# Designing a minibinder for a bacterial methyltransferase

The target is a bacterial protein-glutamate O-methyltransferase, and the binder is an 82-residue miniprotein.

Target sequence: MHEKLHTDRRQSGVKSSGMTSREFSLFSQLIESTTGIRMPESKKLMLESRLKKRLRHHSKSSFREYYDYLISPEGMRNELVSMIDAVTTNKTDFFREAAHFTYLTESVLPSLPEIEIQNSVRVWSAGCSSGEEPYTLAMTLSEYARNCQGFRFSILATDICTDVLKNAKLGIYEEEKIAPIPYELKKRYLLRSKDKSREVVRICPELRSAVTFRRLNFMDDTFEIGTPLRIIFCRNVLIYFDRPTQEILLNKFCRHLLPGGYLFLGHSETLNGLDVPLVQVSSTIYRKPA

Starting binder: MSEPEIVEEAIEEVESIQSKLVKILIDNRNTLSDEEMNELASIYRDIVDETDELLDELDKMEAFFYRYNKKNGKGDGEEYFD

A model of the two together, with the target as the first chain:
């Protein structure tokens, strides 16, 4: 536990651009109420840094003034989403937790009934960020399809952050970002920029067309994602929600999962202690009973 | 429960009230008119101001017992944080 600041006014004569503990609490409450995401005290400096840019954009002189704007009708309509985007951007990588993609191709896909292969396998990348995960899935599934005649798939990729989704749809990445991608996959699925001064690559049109990007807030009452899915990836996202909320979300995921379908969680995530009808089949990998 | 722990619990209860009230604003932002939302937000801001003053006084009470217990060698055998 952090020791609380006393209310002495030892800096009352100095203008401070810092976020007070009361202001941090207000922003944390607003973010959680909107997204379900908890902001622990360890994130205060990050929050302050990201919101300071928003304050300047709107010419607000204090964090409290910005907060008051956010909770006004105009602020909720015009700025709330931008604030959420600024505070929810998270880093990820291509082939993050690579063993999951090995398990997918070696255990999950070969076990699918022939009739499901004929009907296109639907996969959901929940919390897809800037697109590295869904494009990793697209590469992995395309490679499997090269050796399995008739195998077809589609990927739904969702995130709450609209800025990151815009970038994910473009599918353009700096060259250093693609380093984790195996060389053979880079050759097959990536295009280089004609502008040599820009060291960027782009995901090929075939893979980009296999992924549908949508904004989705996990705290919405229902997810409108269409027909049931075979495979859900929800990795390194649940850690931002408390355990009761995780249970609610996981049960919603289960309702969208076909019997025998699979859920992949990140390395630091677990179902232990949650009432969810899923069976662990490998480290951080779960299956819905048939 | 020690006096500082009781005061900390009261602080958490007040913060919980603030959290519940902002949720009302968020949950109704798409169903209320701008005029209705402005009125609700004004009431909420006044409540935040009053509860922040209450939190400031609770902080003083917590600080009193921290100083009192330290001065008297009483019961802060609890581990202090890093």
């Amino acid at each position: 536990m952090h020791e609380k600041l006393h209310t002495d006014r030892r800096q009352s004569g100095v203008k401070s651009s810092g976020m007070t503990s009361r202001e941090f609490s207000l922003f944390s409450q607003l973010i959680e109420s909107t997204t379900g995401i908890r902001m622990p005290e360890s994130k205060k400096l990050m929050l302050e840094s990201r919101l300071k840019k928003r304050l300047r954009h709107h010419s607000k002189s204090s964090f409290r003034e910005y907060y008051d704007y956010l909770i006004s009708p105009e602020g909720m309509r015009n700025e709330l989403v931008s604030m959420i985007d600024a505070v929810t951007t998270n880093k990820t990588d291509f082939f993050r937790e690579a063993a999951h993609f090995t398990y997918l191709t070696e255990s999950v896909l070969p076990s699918l009934p022939e009739i499901e292969i004929q009907n296109s396998v639907r996969v959901w990348s929940a919390g897809c960020s800037s697109g590295e995960e869904p494009y990793t899935l697209a590469m992995t599934l395309s490679e499997y399809a090269r050796n399995c005649q008739g195998f077809r798939f589609s990927i739904l990729a969702t995130d709450i952050c609209t800025d990151v989704l815009k970038n994910a749809k473009l599918g353009i990445y700096e060259e250093e970002k693609i380093a984790p991608i195996p060389y053979e996959l880079k050759k097959r699925y990536l295009l280089r920029s004609k502008d040599k001064s820009r060291e960027v690559v782009r995901i090929c049109p075939e893979l980009r067309s296999a992924v549908t990007f949508r904004r989705l807030n996990f705290m919405d009452d229902t997810f409108e994602i269409g027909t049931p899915l075979r495979i859900i990836f929800c990795r390194n996202v649940l850690i931002y929600f408390d355990r009761p909320t995780q249970e609610i979300l996981l049960n919603k995921f289960c309702r969208h999962l076909l019997p025998g379908g699979y859920l992949f969680l990140g390395h630091s995530e677990t179902l232990n202690g949650l009432d969810v009808p899923l069976v662990q089949v490998s480290s951080t990998i779960y299956r819905k009973p048939a | 429960m020690s006096e500082p722990e009781i005061v900390e619990e009261a602080i958490e209860e007040v913060e919980s009230i603030q959290s519940k009230l902002v949720k009302i604003l968020i949950d109704n932002r798409n169903t209320l008119s701008d005029e209705e939302m402005n009125e609700l937000a004004s009431i909420y801001r006044d409540i935040v101001d009053e509860t922040d003053e209450l939190l400031d006084e609770l902080d003083k009470m917590e600080a009193f017992f921290y100083r009192y217990n330290k001065k008297n060698g009483k019961g802060d055998g609890e581990e202090y944080f890093d």

The site is mostly helical. It includes the target's hydrophobic L26, L30, Y67, I71 and M76, polar Q29 and S33, and charged R22, R64 and R77. All structures and binding effects here are computed predictions, not experimental findings.

Each variant is compared with the baseline, the best design so far. Substitutions always refer to the binder.

## 1. What does Q18M/L25D do?

Result: A large predicted loss, leaving the starting design as the baseline.

In helix 1, the binder's Q18 hydrogen-bonds to target Q29, and L25 lies against target I71 and M76. The variant has no reliable pose. Methionine lacks glutamine's amide, and aspartate brings a charge to a hydrophobic patch, so either could be responsible.

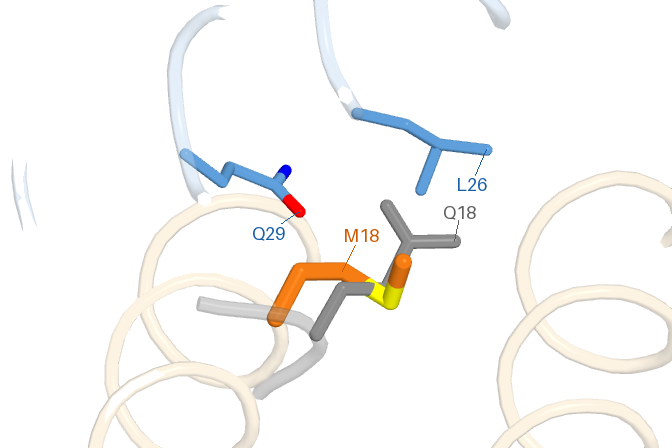
Q18M is overlaid on the earlier pose near target L26 and Q29, with the old side chain gray, the new one orange and target residues blue. In every panel, a dashed line is a polar contact in that particular model; a bond that most other predictions lack is treated as absent in the text.

## 2. How does N30F/Y80F fare?

Result: A predicted gain makes this the new baseline.

The binder's N30, in helix 1, has no lasting contact, whereas F30 rests against target R77 and R243. Aromatic rings pair well with arginine, which may explain the gain, though neither substitution is tested alone. Loop position 80 stays off the target before and after.

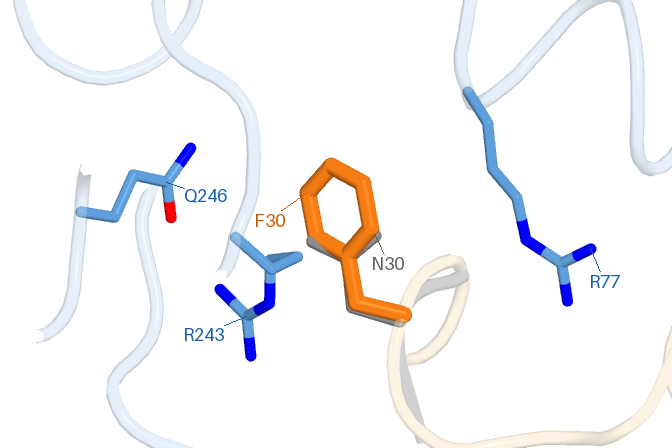
N30F is shown near target R77, R243 and Q246, with the old binder overlaid on the new pose.

## 3. What happens with L25A/F30L?

Result: The predicted loss is large, and the baseline stands.

No dependable pose emerges. Alanine shortens the side chain that meets target I71 and M76, while leucine removes the ring beside target R77 and R243. Both replacements are hydrophobic, suggesting that size or shape also matters at one or both positions.

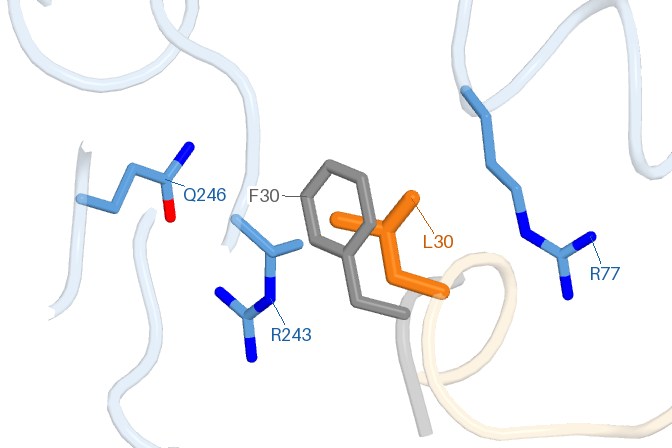
F30L is overlaid on the earlier pose near target R77, R243 and Q246.

## 4. What follows from Y44F/A63G?

Result: Predicted binding is essentially unchanged, so neither substitution is kept.

In helix 2, the binder's F44 retains tyrosine's packing against target Y67 and I71 but loses the hydrogen bond to Y67. The hydroxyl therefore appears dispensable. Binder position 63 makes no stable contact in either form.

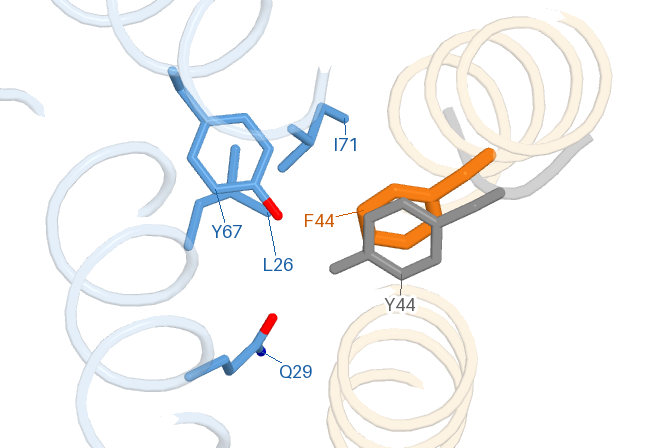
Y44F is shown with target L26, Q29, Y67 and I71.

## 5. How does L32F/L55R compare?

Result: The prediction is about level, and the baseline stays.

Binder loop position 32 hydrogen-bonds to target R77 through its backbone, which phenylalanine does equally well. In helix 2, L55 packs against target R22 and makes a backbone hydrogen bond to it, while R55 only grazes it. New contacts, including binder I26 with target T34 and L80, may compensate.

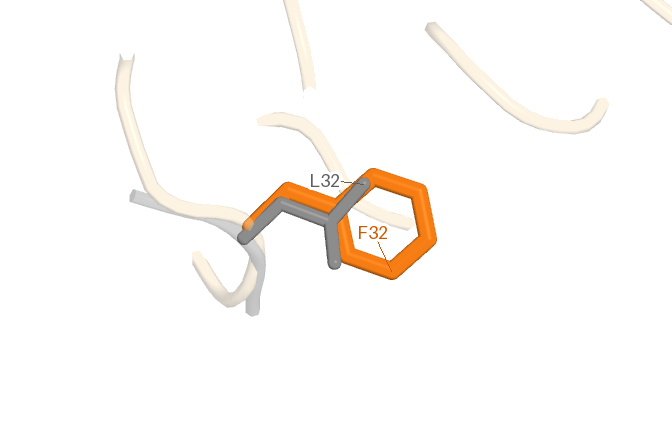
L32F is shown with no target residue close enough to draw.

## 6. What does S19Y/T31V change?

Result: This pair brings a predicted gain and is carried forward.

In helix 1, the binder's S19 touches target Q29 and hydrogen-bonds to S33. Y19 gives up that bond but spreads across target Q29, E32 and S33. Position 31 only brushes target N272, plus G273 once it is valine. Broader packing by the ring is a plausible cause, though not an isolated one.

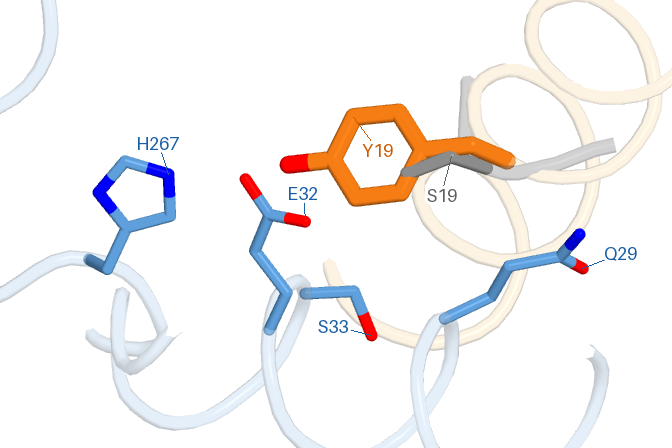
S19Y is shown with target Q29, E32, S33 and H267.

## 7. What is the effect of Q18R/L55A?

Result: The variant suffers a large predicted loss and is dropped.

The binder's R18 loses glutamine's hydrogen bond to target Q29 and puts a positive charge near target R22. A55 has little of leucine's contact with R22. Since variant 5 tolerates a similar loss at position 55, repulsion at position 18 is the likelier explanation.

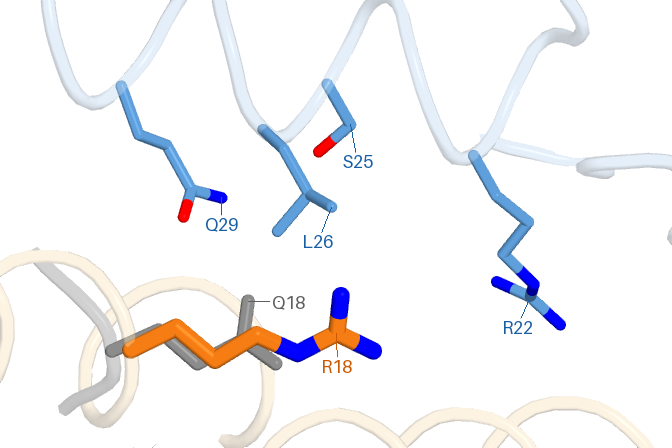
Q18R is shown with target R22, S25, L26 and Q29.

## 8. How does E15Y/K23R perform?

Result: A predicted loss leaves the baseline in place.

In helix 1, the binder's E15 only skims the target, while Y15 hydrogen-bonds to target R22 and packs against S25. R23 replaces lysine's packing on target S33 with hydrogen bonds to the backbones of S33 and H267. Some contacts disappear elsewhere, including binder V22 with target Q29, but the contacts do not clearly explain the decline.

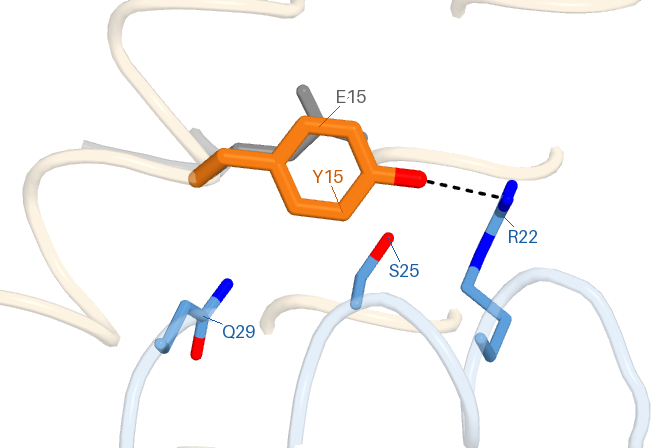
E15Y is shown with target R22, S25 and Q29.

## 9. What comes of D27Y/R29A?

Result: The outcome is a large predicted loss, so the baseline holds.

In helix 1, the binder's D27 lightly touches target T270, and R29 lies against target M76. The variant's placement is uncertain. Alanine may leave M76 uncovered without arginine's long chain, or tyrosine may crowd the interface.

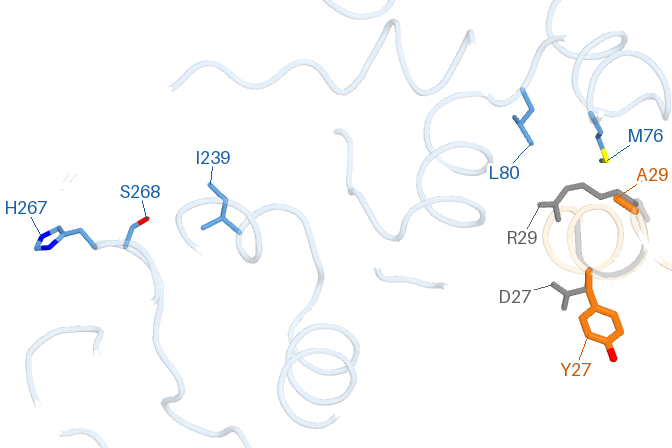
R29A and D27Y are shown with target M76, L80, I239, H267 and S268.

## 10. What does I26Y/V48W do?

Result: Another variant is set aside, with a large predicted loss.

The binder's I26, in helix 1, meets target L30 and S33. Y26 instead reaches target T34, M76, L80 and S268. In helix 2, W48 keeps valine's contact with target L26, adds packing on R22 and hydrogen-bonds to Q29. However, the binder shifts, and its Y19 and V22 leave target Q29. One or both rings may be too bulky for the original fit.

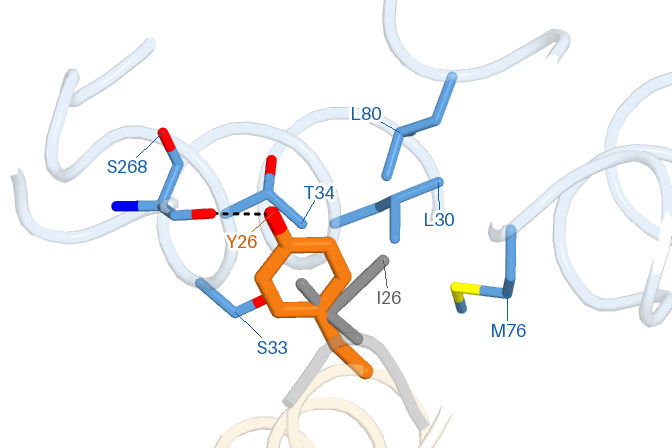
I26Y is shown with target L30, S33, T34, M76, L80 and S268.

## 11. How does Y19R/D56M fare?

Result: Predicted binding shows a large loss, and the baseline remains.

The binder's R19 still packs against target Q29 and makes a backbone hydrogen bond to S33, but loses tyrosine's packing on E32 and S33. In helix 2, uncharged M56 cannot replace aspartate's salt bridge to target R22 and makes no lasting contact. Both changes may contribute.

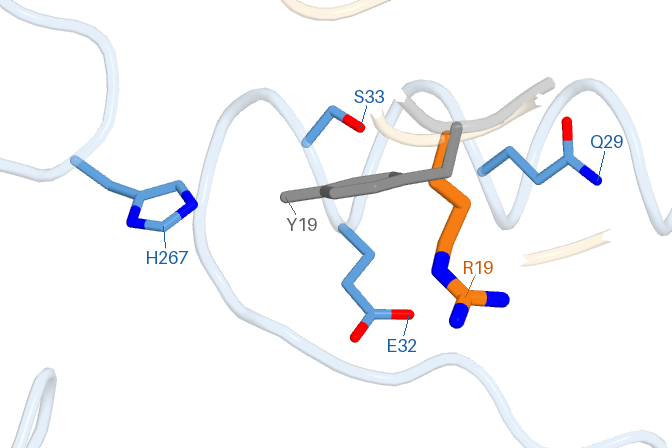
Y19R is shown with target Q29, E32, S33 and H267.

## 12. What happens with Q18V/D56F?

Result: This is a predicted loss, and neither substitution is retained.

The binder's V18 touches target Q29 without glutamine's hydrogen bond. F56 forfeits the salt bridge to target R22. Binder D59 loses its bridge too, although D52 forms one and T51 adds a hydrogen bond to R22. Nonpolar side chains seem poorly matched to these polar partners.

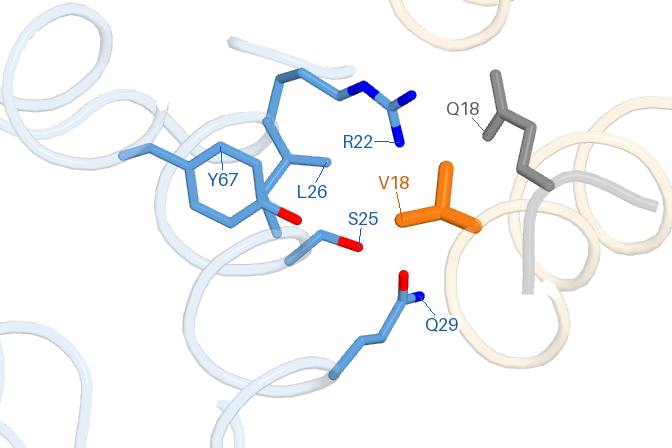
Q18V is shown with target R22, S25, L26, Q29 and Y67.

## 13. What follows from V22A/D34T?

Result: A large predicted loss keeps the baseline as it is.

The binder's V22, in helix 1, rests on target Q29. D34, in helix 2, touches target P73 and forms a salt bridge with R77. The variant cannot be placed reliably, perhaps because alanine offers less packing, threonine lacks the charge, or both.

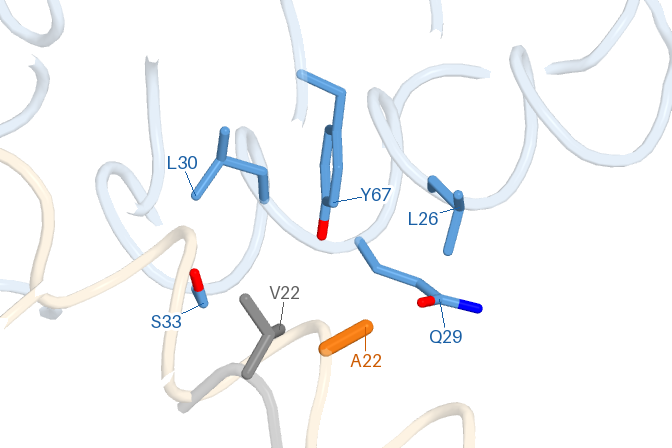
V22A is overlaid on the earlier pose near target L26, Q29, L30, S33 and Y67.

## 14. How does E15Q/E78D compare?

Result: With a predicted gain, this variant becomes the baseline.

The binder's E15 only brushes target R22, S25 and Q29, while Q15 hydrogen-bonds to Q29 through its backbone. Loop position 78 has no stable contact either way. The neutral amide may let helix 1 settle better, but a backbone bond does not directly explain a side-chain preference.

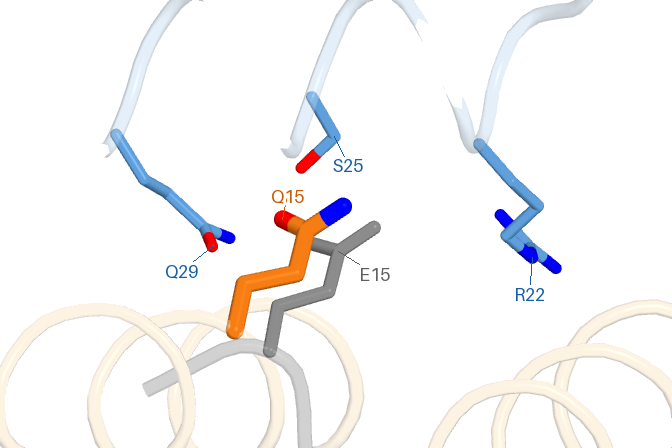
E15Q is shown with target R22, S25 and Q29.

## The final design

Variant 14 is the best overall, carrying E15Q/S19Y/N30F/T31V/E78D/Y80F. It has a confidently modelled interface and a large predicted gain over the start.

Final binder: MSEPEIVEEAIEEVQSIQYKLVKILIDNRFVLSDEEMNELASIYRDIVDETDELLDELDKMEAFFYRYNKKNGKGDGDEFFD

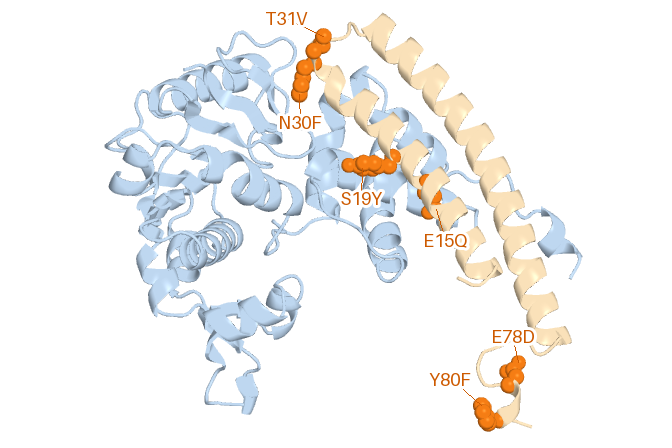
The final complex shows the target in pale blue, the binder in pale orange and side chains that differ from the start as orange spheres.

## What this target wants

Because substitutions come in pairs, preferences at single positions are inferences. The predictions favor a hydrophobic center, with binder L25, M37 and the long chain of R29 against target M76, and L25 and tyrosine or phenylalanine at 44 against target I71. Binder V22, I26 and V48 appear to suit medium-sized, branched side chains.

Around this center, the predictions favor aromatic binder residues: Y19 across target Q29, E32 and S33, and F30 against target R243. They also favor glutamine at binder positions 15 and 18, near target Q29. Acidic binder residues meet the target's arginines, with D34 at R77, D49 at R64, and D56 and D59 at R22.

Predicted losses argue against shrinking binder positions 22, 25 or 29, placing a charge at 25, or adding large rings at 26 and 48 together. They also discourage replacing Q18, especially with a positive residue, and removing the acids at 34 or 56.